# Fitting an antibody to a YlbF family regulator

We started with an antibody Fv set against the largely helical surface of a YlbF family regulator from Chloroflexota.

Target: MPTTNVTAEISVDDLLSAVAKLDETELARFEVGYEQIWLHRRSVSDPEAMEIVDSHRLSPQQQVRLRELLFKNREDSLTAAEEQELDSYMTTMDQALEDTAAELLRLAASRQQIPQTTP

Starting design: VH: QVQLQQSGPEVVKPGASVKMSCKASGYLFIFYAMHWVRQKPGQGLDWIGYILLPLGFDDYDEKFKGKATLTSDTSTSTAYMELSSLRSEDTAVYYCARNLIWRIGYNFLAYWGQGTLVTVSS VL: DIVMTQSPDSLAVSLGERVTMNCKSSQSYRRSKRRKNNLAWYQQKPGQSPKLLIYWVSTRASGVPDRFSGSGSGTDFTLTISSVQAEDVAVYYCQQSWGYVTFGGGTKLEIK

Modelled complex:
């Protein structure tokens, strides 16, 4: 039974603000659900989508430092400051992935101007 | 449905290199880290490293630096591992495995390939 | 490196018995909240690839029967099978992850 679409005015920014409040388990569930939605919208081989993905790559200097911190983490030799720095990198990387997903969602939404009628 | 199909078994001589593949389907290949794990005959699991495609980042356990090289081809949704300077003790099954979620701080290996047996014999 | 120590190395039980197996990490996760609960359990049946059973210490992966449960905190973690079945013959691995992956040595479960 199709639901009548009650247009709730929720911007992408509002949605992302709500996602930012999820705990780690809830966020993992959201990420799985988002993948299923994205697969139905097919955008992976799109040059515009790939540019979005590429814009979030770590710089070479960031990669060198992150590898050093990860090495120290494995050896249990991080200082307290380095532990905070590693946590900051992990947060930055998680945010970059979330921003990539948000930008891809916006791209997909901007392209939804043709009615879909796939049986 | 997520599937990871690995290349077939390899028999090589000591000193050789081998490059194996892991072809992914059923998900957005570029969003997830691909991990590689070694299992020597009758032994446990050894994590080799990963490649995180969206951020262009890879990292390895120290004992595999210089031994393993992780690459990928996004146009074919295929991850690769090359092992160099093989010795008889490198005989093992090598698995690719995809992370459950995007975030790299939580590496839970939810989907596994069938494994590639590499046999190094003189 | 962090070491994950599993016990016992092996055990043999009768069908229907309750089984527990333990995993101990060499390090406390007290330094960072992001490292808390970064523990998983895997099942590897003979001749098969590993299968994720439990993540986040106690969350069952999709399709995993209710008889499997995980618990623990700090450095001590437990996998429990409430009523062992024939298909549960496997090696069970615990795994810690935080920027890298470390497996325990495994616990082999057999049926008497």
């Amino acid at each position: 039974m199709p639901t009548t679409n009650v247009t709730a005015e929720i911007s992408v920014d509002d949605l992302l603000s709500a996602v930012a409040k999820l705990d780690e388990t809830e966020l993992a569930r959201f990420e799985v659900g988002y993948e299923q939605i994205w697969l139905h919208r097919r955008s992976v081989s799109d040059p515009e989508a790939m540019e979005i993905v590429d814009s979030h790559r770590l710089s070479p200097q960031q990669q060198v430092r992150l590898r050093e911190l990860l090495f120290k983490n494995r050896e249990d030799s991080l200082t307290a400051a380095e532990e905070q720095e590693l946590d900051s990198y992990m947060t930055t990387m998680d945010q970059a992935l979330e921003d990539t997903a948000a930008e891809l969602l916006r791209l997909a939404a901007s392209r939804q101007q043709i009615p879909q009628t796939t049986p | 449905q997520v599937q990871l199909q690995q290349s077939g078994p390899e028999v090589v001589k000591p000193g050789a290199s081998v490059k194996m593949s892991c072809k992914a389907s059923g998900y957005l290949f570029i969003f997830y880290a691909m991990h590689w794990v070694r299992q020597k005959p009758g032994q446990g699991l050894d994590w080799i490293g990963y490649i995180l495609l969206p951020l262009g980042f890879d990292d390895y356990d120290e004992k595999f630096k210089g031994k393993a090289t992780l690459t990928s081809d996004t146009s074919t949704s295929t991850a690769y591992m090359e092992l160099s300077s093989l010795r008889s003790e490198d005989t093992a099954v090598y698995y690719c495995a995809r992370n459950l979620i995007w975030r790299i701080g939580y590496n839970f290996l939810a989907y596994w390939g069938q494994g590639t047996l590499v046999t190094v014999s003189s | 490196d962090i070491v994950m120590t599993q016990s016992p190395d092996s055990l043999a039980v009768s069908l229907g018995e309750r089984v527990t197996m333990n995993c101990k990490s060499s390090q406390s996760y007290r330094r960072s909240k992001r490292r808390k609960n970064n523990l998983a359990w895997y099942q590897q049946k003979p001749g098969q690839s590993p299968k994720l059973l439990i993540y986040w210490v106690s969350t069952r992966a999709s399709g995993v029967p209710d008889r499997f449960s995980g618990s623990g905190s700090g450095t001590d973690f437990t996998l429990t099978i409430s009523s062992v079945q024939a298909e549960d013959v496997a090696v069970y691995y615990c795994q810690q992850s935080w920027g890298y992956v470390t497996f325990g040595g495994g616990t082999k479960l057999e049926i008497k």

Numbering runs sequentially along each chain. Heavy-chain CDR-H1 lay by target E35 and W38, while CDR-H2 covered a hydrophobic stretch including target L70, M93 and L97, with nearby acids pairing with target R67 and R74. CDR-H3 reached target E31, M90 and D94, and the light chain touched target N73, D76, M90 and D94.

Every structure and verdict here came from computer prediction, with nothing measured at the bench. Each round built on the best design so far, the current lead, and was compared with it.

## 1. Heavy-chain P54L and light-chain W98Y

With heavy-chain P54L and light-chain W98Y, predicted affinity was higher, and the pair entered the current lead. In CDR-H2, proline had touched target L97, and leucine also reached T100. In CDR-L3, tyrosine kept tryptophan's contact with target M90, added L86, and hydrogen-bonded to D87 and, through the backbone, N73. Its hydroxyl plausibly suited this partly polar site, though either replacement could have supplied the gain.

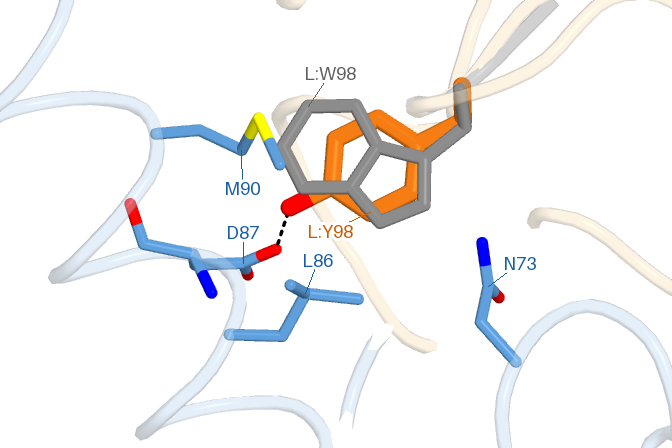
Light-chain W98Y beside target N73, L86, D87 and M90, with the old side chain gray, the new one orange and target residues blue. Dashes in these pictures mark polar contacts in a single prediction; the description keeps to bonds found in a majority of the models.

## 2. Heavy-chain L28Y and light-chain R34K

Heavy-chain L28Y with light-chain R34K gave a design expected to be a weaker binder, and it was set aside. The CDR-H1 leucine had rested against target Y34 and E35, whereas tyrosine lay against W38, L39 and V44. In CDR-L1, lysine kept the salt bridge to target D94 but lost arginine's contacts with D87, M90 and T91. This round alone could not separate the two effects.

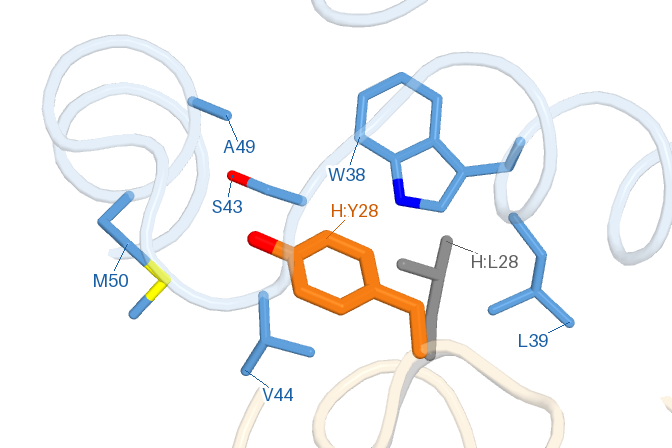
Heavy-chain L28Y near target W38, L39 and V44.

## 3. Light-chain R34K

Light-chain R34K on its own left predicted affinity about the same, and the current lead stood. This time lysine retained only the hydrogen bond to target T91, giving up even the D94 salt bridge. Arginine's wider contacts thus seemed dispensable, which pointed to the bulky heavy-chain tyrosine as the likelier problem in round 2.

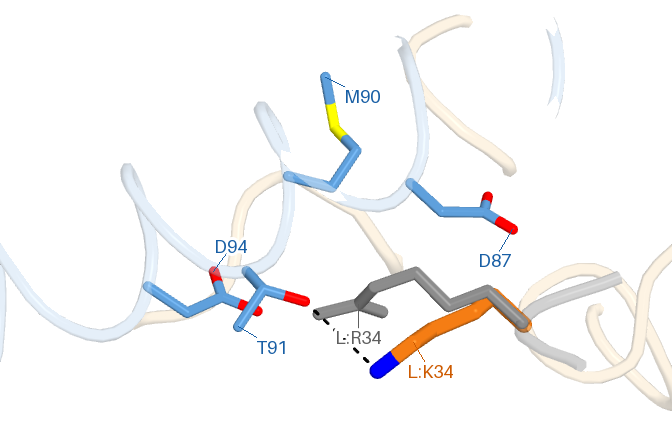
Light-chain R34K with target D87, M90, T91 and D94.

## 4. Heavy-chain Y111N and light-chain S62D

Heavy-chain Y111N and light-chain S62D were computed to be roughly neutral and were not kept. Neither position, in CDR-H3 and CDR-L2 respectively, touched the target consistently before or after, which probably explained the indifference.

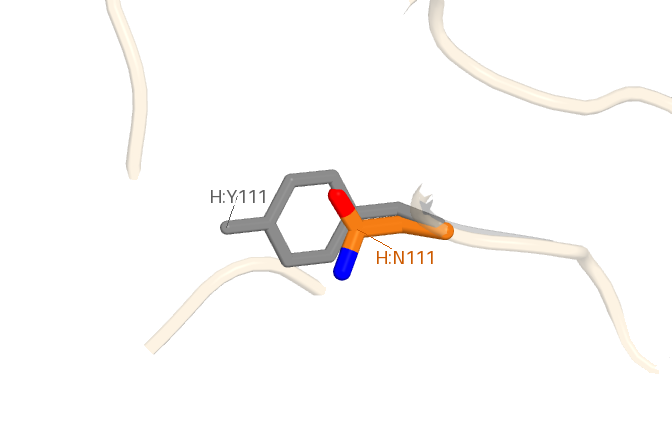
Heavy-chain Y111N, with no target residue close enough to draw.

## 5. Heavy-chain G56R/G105S

The modelled interface improved with heavy-chain G56R/G105S, and this became the current lead. Both glycines had only grazed the target. The CDR-H2 arginine now lay against target V53 and R57 and formed a salt bridge with D54, despite the like charge of R57. The CDR-H3 serine met target M90 and hydrogen-bonded to D94 through both side chain and backbone. A small hydroxyl is a natural partner for a carboxylate, but the credit belonged to the pair.

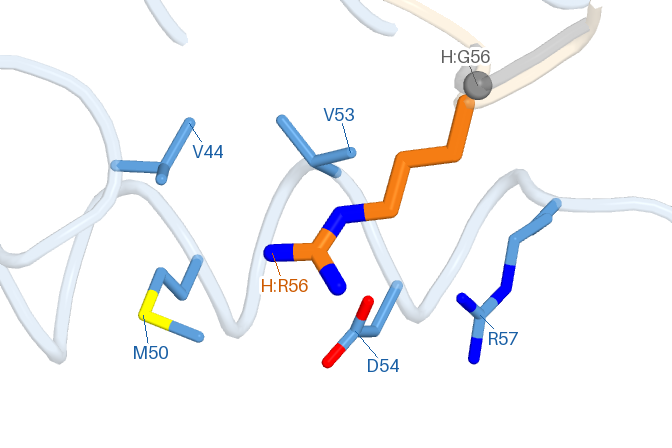
Heavy-chain G56R near target V53, D54 and R57.

## 6. Heavy-chain R56Q and light-chain G99F

Combining heavy-chain R56Q with light-chain G99F was predicted to destabilize the complex, so both were dropped. Glutamine traded the salt bridge for hydrogen bonds to target D54 and R57. In CDR-L3, where glycine had scarcely reached the target, phenylalanine pressed against L70, L86, M90 and M93. That looked like a good hydrophobic match, yet the antibody moved on the target, perhaps because the ring needed too much room.

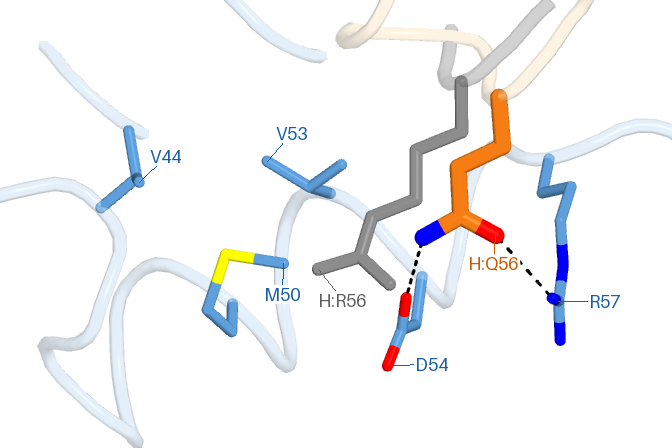
Heavy-chain R56Q near target V53, D54 and R57.

## 7. Heavy-chain L54R

Heavy-chain L54R lowered predicted affinity and was discarded. Leucine had nestled against target L97, T100 and A101. Arginine kept L97 and found V53 but lost the other two, and the antibody settled differently. This largely nonpolar patch probably offered too little to compensate a charged group.

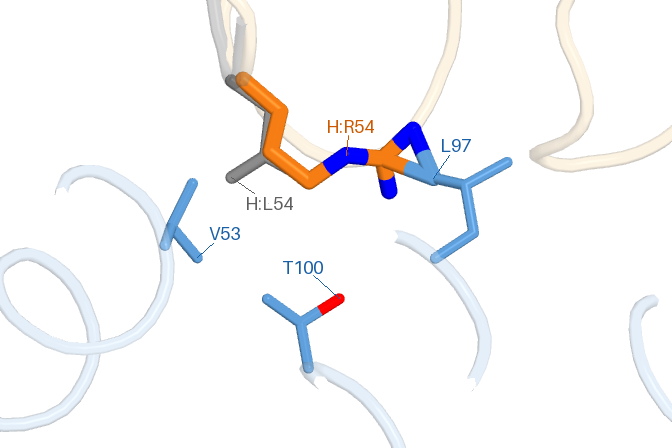
Heavy-chain L54R with target V53, L97 and T100.

## 8. Heavy-chain R103S

Heavy-chain R103S was computed to be favorable and joined the current lead. The CDR-H3 arginine had leaned on target D94 and formed a salt bridge with E98. Serine gave up that bridge and hydrogen-bonded to D94, while neighboring heavy-chain I104 regained contact with target M90. A short polar side chain may have let the loop seat more comfortably.

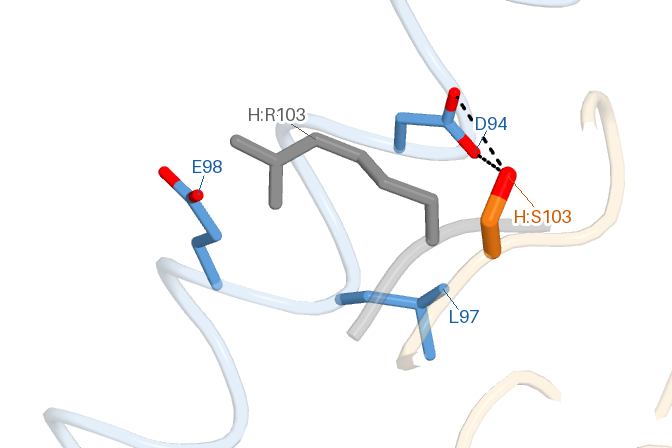
Heavy-chain R103S with target D94, L97 and E98.

## 9. Heavy-chain Y32H/I104L

Predicted affinity hardly moved with heavy-chain Y32H/I104L, and neither was carried forward. In CDR-H1, histidine hydrogen-bonded to target E31, which tyrosine had only brushed. In CDR-H3, leucine preserved isoleucine's contact with target M93 and its backbone hydrogen bond to D94, but lost M90. The effects may have cancelled, or both may have been small.

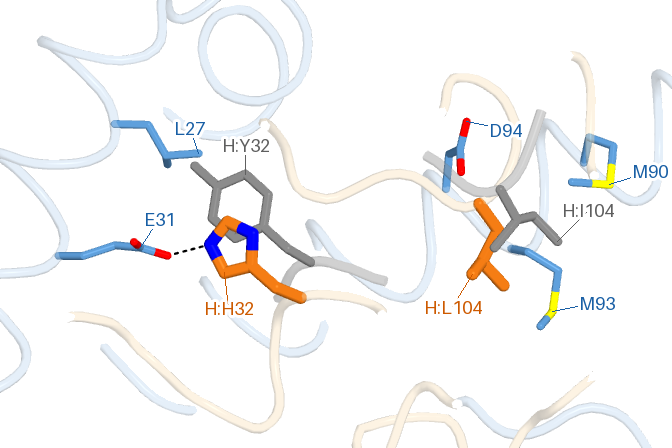
Heavy-chain Y32H/I104L with target E31, M90, M93 and D94.

## 10. Heavy-chain R56D/F57E

With heavy-chain R56D/F57E the modelled interface deteriorated, leaving the current lead in place. Aspartate replaced the like-charge pairing at target R57 with salt bridges to R41 and R57, and glutamate paired with R67. However, phenylalanine's packing against target Q63, L66, R67 and L70 vanished, as did the bonds from heavy-chain D58, D59 and Y60 to target R67 and R74. The new charge pairs apparently could not make up for those losses.

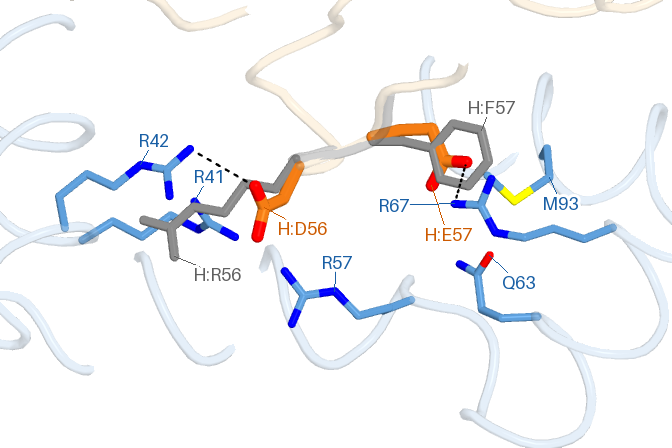
Heavy-chain R56D/F57E near target R41, R57, Q63, R67 and M93.

## 11. Heavy-chain L54Y/D59S

Heavy-chain L54Y/D59S produced what was expected to be a much weaker binder, and it went no further. Tyrosine touched target L97 and T100 just as leucine had. Serine, in CDR-H2, lost aspartate's salt bridge to target R74 and most of its contact with L70. Heavy-chain Y60 also released R74, although heavy-chain D61 picked it up. That rearrangement or tyrosine's bulk may have hurt, but the contacts did not fully explain so large a drop.

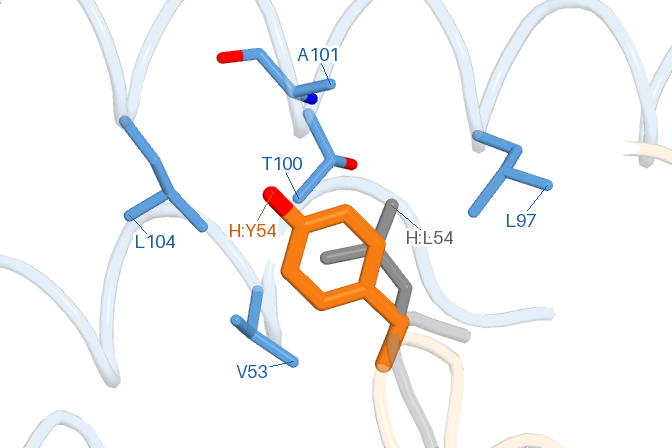
Heavy-chain L54Y near target L97, T100 and A101.

## 12. Heavy-chain S103I and light-chain Q27H

Predicted affinity was far lower with heavy-chain S103I and light-chain Q27H, and neither was retained. Isoleucine put a branched hydrocarbon against target D94 where serine had made a hydrogen bond. The antibody shifted, and heavy-chain I104 lost target M90. In CDR-L1, histidine kept glutamine's contact with target D76 and added a hydrogen bond, making isoleucine the likelier, though unproven, cause.

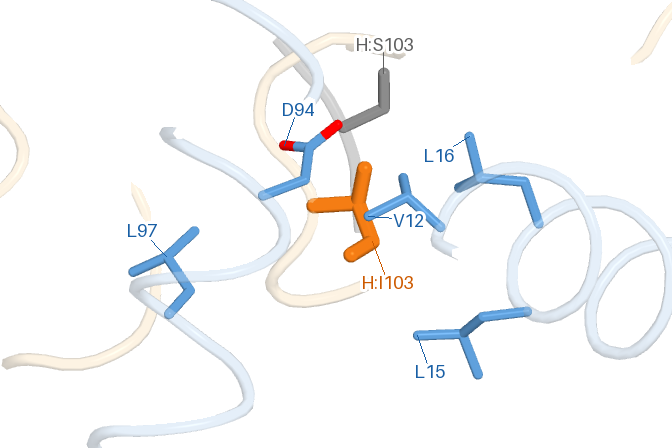
Heavy-chain S103I near target D94 and L97.

## 13. Light-chain R30V

Light-chain R30V left the modelled interface essentially as good as before and was not adopted. The CDR-L1 arginine had only skimmed target E83, and valine made no lasting contact, so there was presumably little to lose.

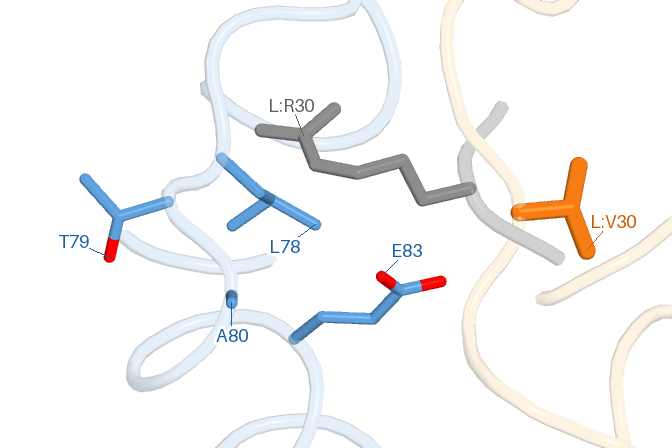
Light-chain R30V near target A80 and E83.

## 14. Heavy-chain L28A/R56N

Heavy-chain L28A/R56N was expected to bind about as well as the current lead, which stayed unchanged. Alanine kept leucine's contacts with target E31 and E35 but lost Y34. Asparagine still touched target R57, without the like charge. Arginine's salt bridge to target D54 had already disappeared in the current lead, suggesting that neither long side chain was essential.

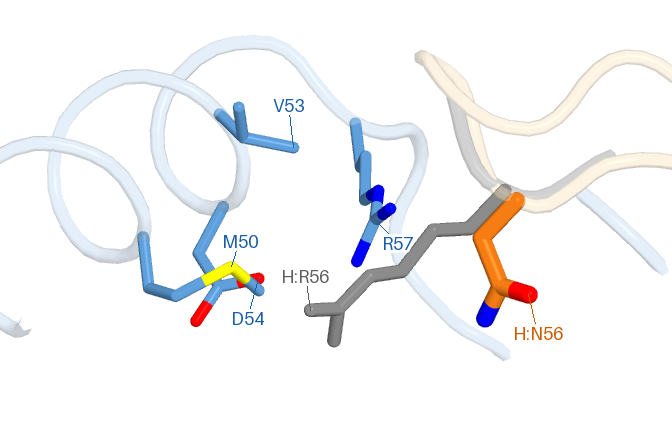
Heavy-chain R56N near target V53, D54 and R57.

## What this target wants from a binder

The best design came from round 8 and carried heavy-chain P54L/G56R/R103S/G105S and light-chain W98Y. Its predicted affinity was far higher than the starting design's, with moderate confidence in the modelled interface.

Final design: VH: QVQLQQSGPEVVKPGASVKMSCKASGYLFIFYAMHWVRQKPGQGLDWIGYILLLLRFDDYDEKFKGKATLTSDTSTSTAYMELSSLRSEDTAVYYCARNLIWSISYNFLAYWGQGTLVTVSS VL: DIVMTQSPDSLAVSLGERVTMNCKSSQSYRRSKRRKNNLAWYQQKPGQSPKLLIYWVSTRASGVPDRFSGSGSGTDFTLTISSVQAEDVAVYYCQQSYGYVTFGGGTKLEIK

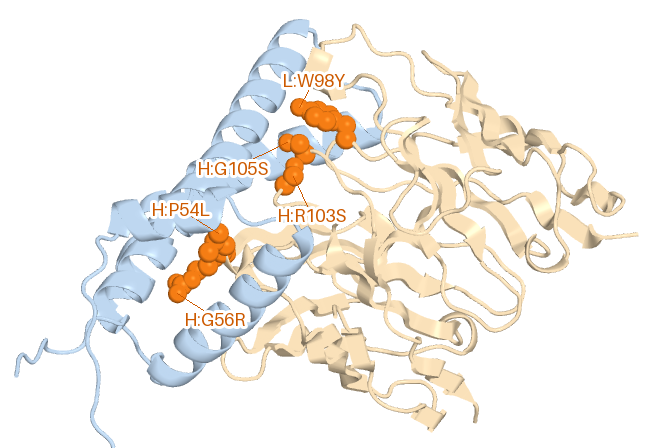
The whole final complex, with the target pale blue, the binder pale orange and side chains that differ from the start as orange spheres.

The predictions favored hydrophobic cover from CDR-H2: leucine at heavy-chain 54 against target L97 and T100, and phenylalanine at 57 across target L66, L70 and M93. Beside these, the acids at heavy-chain 58 and 59 paired with target R67 and R74. Target D94 was best served by small hydrogen-bonding serines at heavy-chain 103 and 105, and light-chain Y98 spanned target D87 and M90. Of these choices, only serine at 103 and leucine over arginine at 54 were tested in isolation.

Heavy-chain 28 and 56 tolerated smaller residues together, and light-chain 30 and 34 each accepted a replacement. The predictions argued against arginine at heavy-chain 54 and, less directly, against aromatic bulk at heavy-chain 28 or 54 or light-chain 99, a branched hydrophobe facing target D94, and trading the heavy-chain F57 ring for extra salt bridges.